Interviewer: The target is a lysozyme inhibitor LprI-like N-terminal domain-containing protein from Hyphomicrobiales: MCAWRIALMTAAALTGAAVSAHAGDQGDPELSCDGSTYEMVECLQAKTAQWDQRMNAAYQRMRNAGPVKQREQLLQAQRLWIQYRDANCLYYGLGDGTIARIEAGDCMYQMTKARALELEGKEDRN

The starting antibody Fv is: VH: QVQLVQSGAEVKKPGASVKVSCKAFGYTLFLDLTHWVRQAPGQGLEWVGWIVTTPEYTNYAQKFQGRVTMTRDTSISTAYMELSRLRSDDTAVYYCARSHFLPMILPIWGQGTMVTVSS VL: DIQMTQSPSSVSASVGDRVTIACRASESISHWLNWYQQRPGKAPQLLIYAASKLHSGVPSRFSGSGSGTDFTLTINSLQPEDFATYYCQQDYNNDPTFGGGTKLEIK

Designer: The structures are modelled, so every effect on binding is a prediction rather than a measurement.

Interviewer: Numbering each chain sequentially, what does heavy H100R do?

Designer: The histidine rests against target Q45. With arginine the design ranks higher and becomes the working design. Arginine only grazes Q45, so the contacts don't explain the gain.

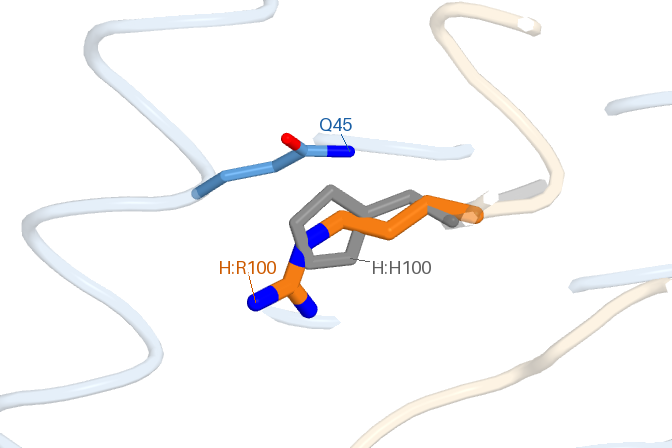
Heavy H100R beside target Q45, with the old side chain gray, the new one orange and target residues blue. Only one of the repeated predictions is pictured each time, with dashes for its possible hydrogen bonds; the description keeps to bonds found in a majority of the models.

Interviewer: And heavy P103R?

Designer: The proline touches target Y38. The modelled interface improves greatly, and the replacement is kept. Arginine lies along target Y38, V41 and E42, forming a salt bridge with E42 and a hydrogen bond to Q45. Its long stem and charged tip probably suit this partly hydrophobic, partly acidic patch.

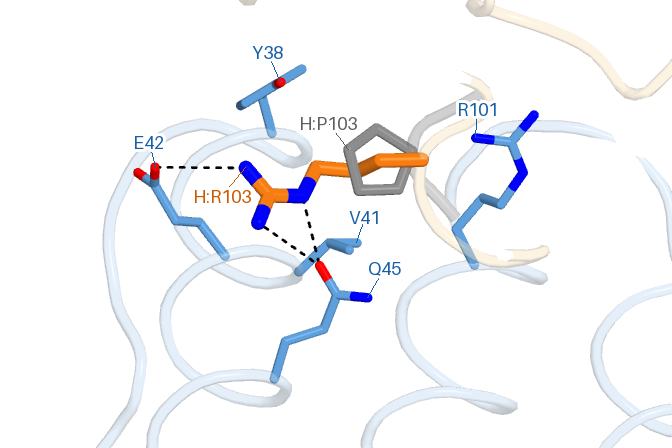
Heavy P103R with target Y38, V41, E42 and Q45.

Interviewer: What about heavy T28Y with light N93H?

Designer: Heavy T28 has no stable target contact, while light N93 makes a backbone hydrogen bond to target R101. The pair ranks lower and is dropped. Tyrosine finds no partner and histidine keeps the bond. Heavy F101 shifts off target L90 and G93, which may be the cost.

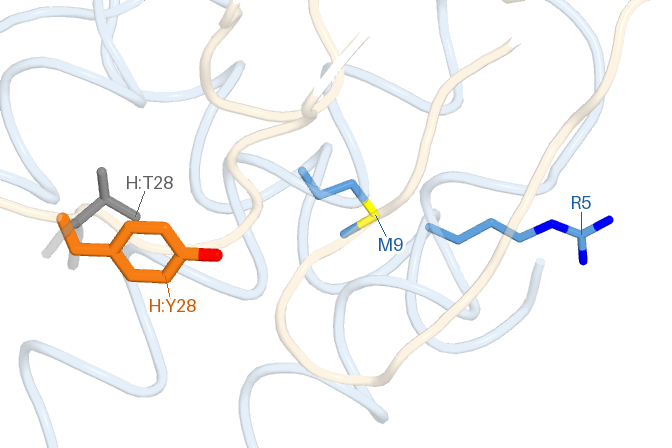
Heavy T28Y with target R5 and M9.

Interviewer: Suppose heavy T28S comes with heavy R103K?

Designer: The threonine is free, and the arginine engages target Y38, V41, E42 and Q45. This is computed to be unfavorable. Serine meets target W4. Lysine keeps the salt bridge and hydrogen bond but loses packing against Y38 and E42, suggesting that charge alone is insufficient, though either replacement could be responsible.

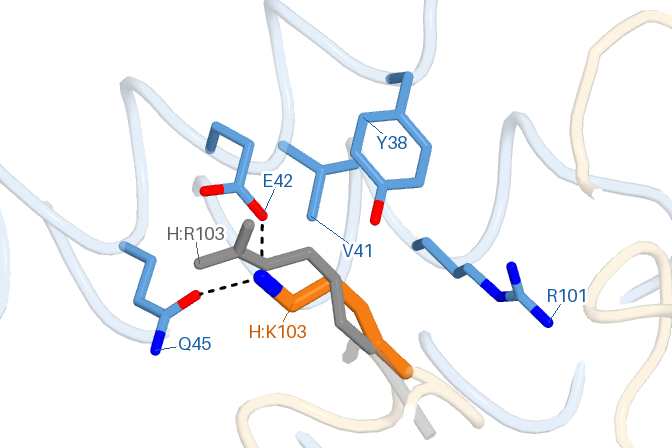
Heavy R103K with target Y38, V41, E42 and Q45.

Interviewer: And heavy T28S alone?

Designer: Again the threonine has no steady partner. The design ranks lower, so lysine need not explain the whole previous loss. Serine brushes target R5, while at target R101 light N94 loses a hydrogen bond and light D91 gains a salt bridge. No clear cause emerges.

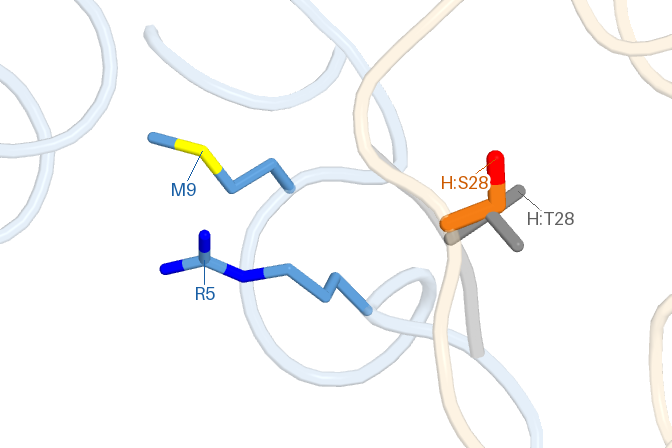
Heavy T28S with target R5 and M9.

Interviewer: What happens with heavy R100H and light H31E?

Designer: Heavy R100 skims target Q45, and light H31 skims target Y38. The modelled interface improves, and both replacements enter the working design. The restored histidine hardly reaches Q45. Glutamate packs against Y38 and hydrogen bonds to target S36, perhaps outweighing repulsion from nearby target E39, although its effect is not isolated.

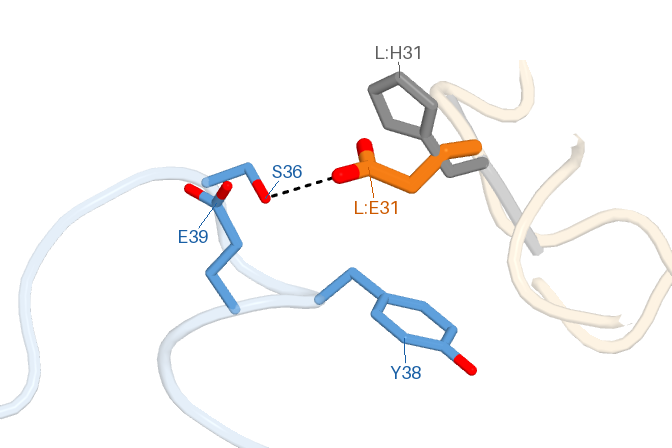
Light H31E with target S36, Y38 and E39.

Interviewer: How about heavy L29P with heavy F101L?

Designer: L29 lightly touches target I82, R85 and D86, while F101 sits on target L90 and G93. The ranking is essentially unchanged, and the working design stays. Proline has no lasting contact, leucine retains L90, and heavy H100 gains a hydrogen bond to target Q45, possibly offsetting the lost packing.

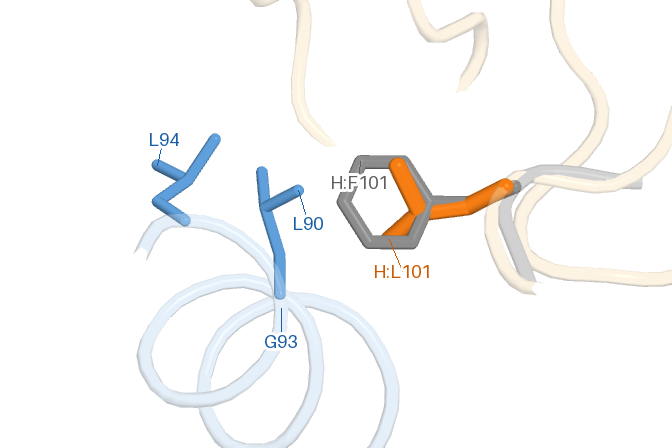
Heavy F101L with target L90, G93 and L94.

Interviewer: And heavy R103K with light W32Y?

Designer: The arginine holds target Y38, V41, E42 and Q45, and the tryptophan covers target Y38, V41, T98 and R101. The modelled interface deteriorates. Lysine keeps the salt bridge without the hydrogen bonds to Y38 and Q45, and tyrosine reaches only target T37 and T98. Both smaller residues plausibly loosen the fit around Y38.

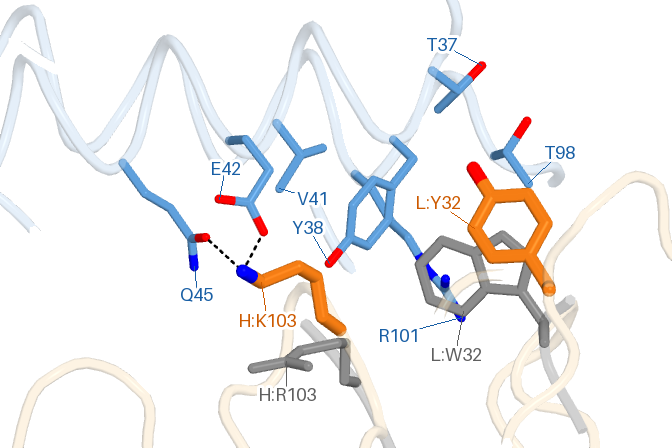
Heavy R103K and light W32Y with target T37, Y38, E42, Q45, T98 and R101.

Interviewer: What does light Y92N do?

Designer: The tyrosine leans on target T98. The design ranks about the same and is not adopted. Asparagine makes only glancing contact with target T98 and R101, so the ring seems to contribute little.

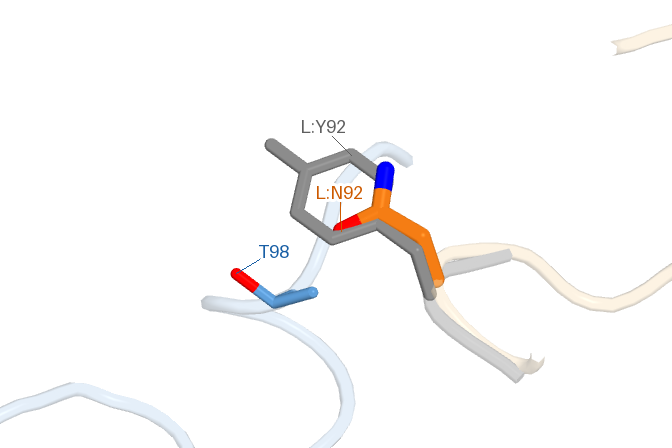
Light Y92N with target T98.

Interviewer: What of heavy Y57I plus heavy R103T?

Designer: Y57 lies against target L90 and L94, and R103 has its network around target E42. The combination is computed to be unfavorable. Isoleucine keeps only L90, and threonine only target Y38. Both are probably too short, but their shares of the loss cannot be separated.

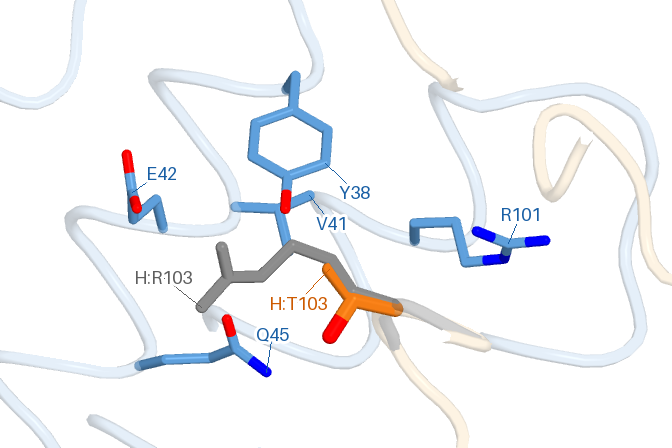
Heavy R103T with target Y38, V41, E42 and Q45.

Interviewer: And heavy F101H?

Designer: The phenylalanine contacts target L90 and G93. Histidine ranks lower, keeping L90 but losing G93. Leucine has that same contact pattern in a design that holds level, so the likelier problem is a polar ring on a hydrophobic surface.

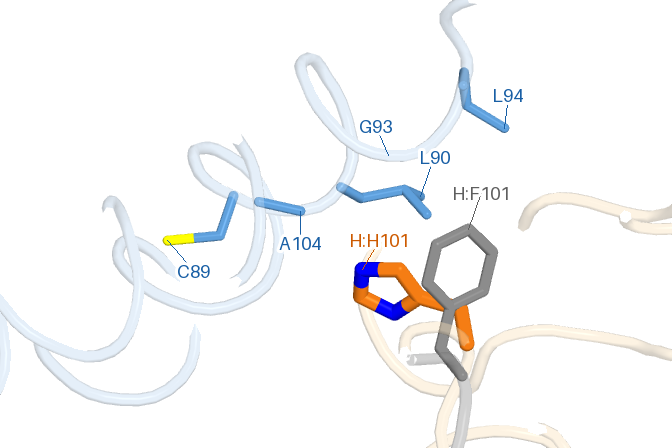
Heavy F101H with target C89, L90, G93 and L94.

Interviewer: How do heavy L31H and light A50I fare?

Designer: The leucine nestles among target D86, C89, L90 and M108, and the alanine touches target Y38. The modelled interface deteriorates sharply. Histidine contacts only D86, hydrogen bonding to its backbone. Isoleucine still meets Y38, but light E31 loses its bond to target S36. Lost hydrophobic packing and crowding near Y38 could both contribute.

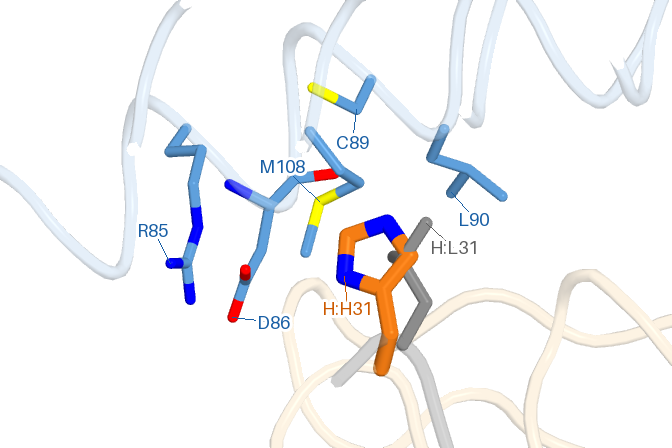
Heavy L31H with target D86, C89, L90 and M108.

Interviewer: What about heavy F30R with heavy P55I?

Designer: F30 packs against target T48, A49, D52 and M108, and P55 against target D86, A87 and L90. The pair is computed to be favorable and joins the working design. Arginine keeps all but T48 and adds a salt bridge to D52. Isoleucine rests on target Q83 and A87, and heavy T54 gains a hydrogen bond to D86. The added polar pairing may help, though neither replacement earns sole credit.

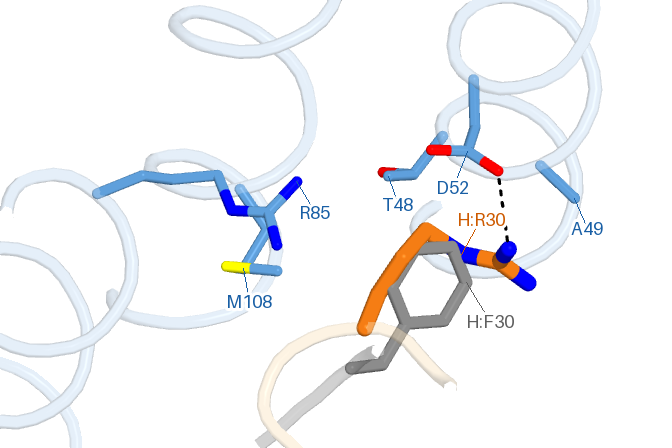
Heavy F30R with target T48, A49, D52 and M108.

Interviewer: And heavy L102Y with light A50V?

Designer: The leucine fits against target Q45, R101, A104 and G105, and the alanine against target Y38. This design ranks far lower. Valine retains Y38. Tyrosine preserves a backbone hydrogen bond to R101 but now meets target V41, G105 and M108, while heavy L31 loses target D86, C89 and M108. The ring may displace L31, though valine could also matter.

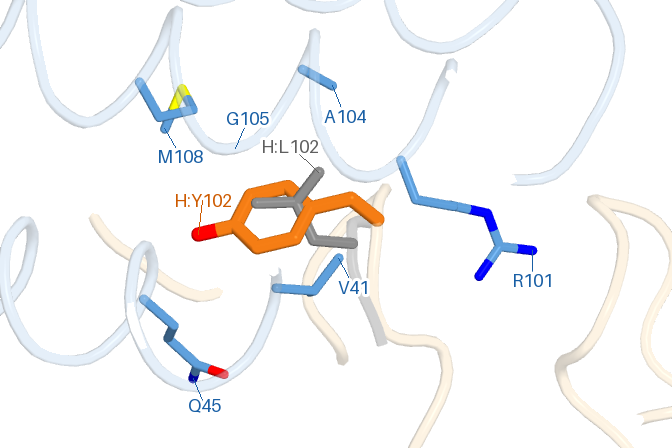
Heavy L102Y with target V41, Q45, R101, A104, G105 and M108.

Interviewer: What does heavy F101P do?

Designer: The phenylalanine covers target L90 and G93. With proline the modelled interface deteriorates. It leaves both and only brushes target R101, probably because it lacks reach and constrains the loop.

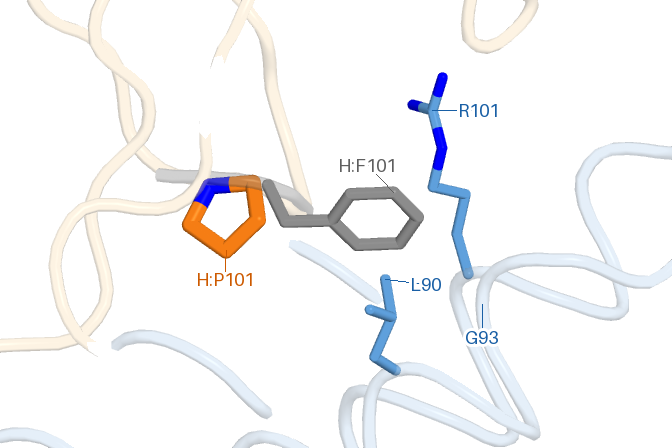
Heavy F101P with target L90, G93 and R101.

Interviewer: Which design ranks highest overall?

Designer: The one carrying heavy F30R, P55I and P103R with light H31E. It ranks far higher than the start, and its interface is predicted with confidence: VH: QVQLVQSGAEVKKPGASVKVSCKAFGYTLRLDLTHWVRQAPGQGLEWVGWIVTTIEYTNYAQKFQGRVTMTRDTSISTAYMELSRLRSDDTAVYYCARSHFLRMILPIWGQGTMVTVSS VL: DIQMTQSPSSVSASVGDRVTIACRASESISEWLNWYQQRPGKAPQLLIYAASKLHSGVPSRFSGSGSGTDFTLTINSLQPEDFATYYCQQDYNNDPTFGGGTKLEIK

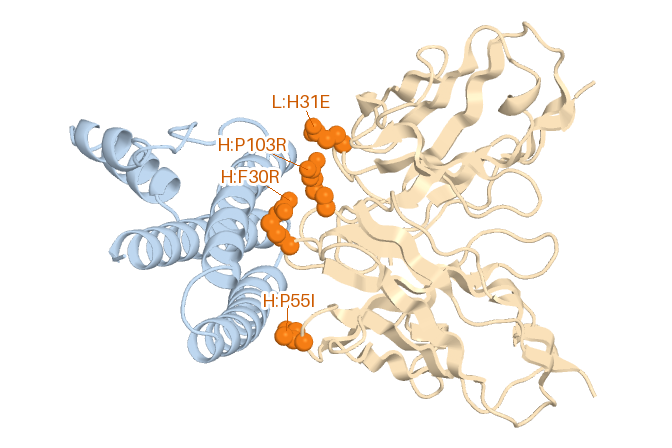
The final complex, with the target pale blue, the binder pale orange and side chains that differ from the start as orange spheres.

Interviewer: So what does this target want from a binder?

Designer: The predictions most clearly favor arginine at heavy 103, combining packing, hydrogen bonds and a salt bridge across target Y38 to Q45. They also favor hydrophobic side chains at heavy 31 and 101 and tyrosine at heavy 57 around target L90, leucine at heavy 102 against target A104 and G105, and light W32 with a small light A50 at target Y38. Light K53 pairs with target E42, and light D91, N93 and N94 hydrogen bond to target R101.

Heavy R30 facing target D52, heavy I55 and light E31 are favored, but only on evidence from paired replacements. Designs rank lower when they shorten heavy 103, replace heavy T28, put histidine at heavy 31 or 101 or proline at heavy 101, or enlarge heavy 102 or light 50, though several of those warnings also rest on pairs.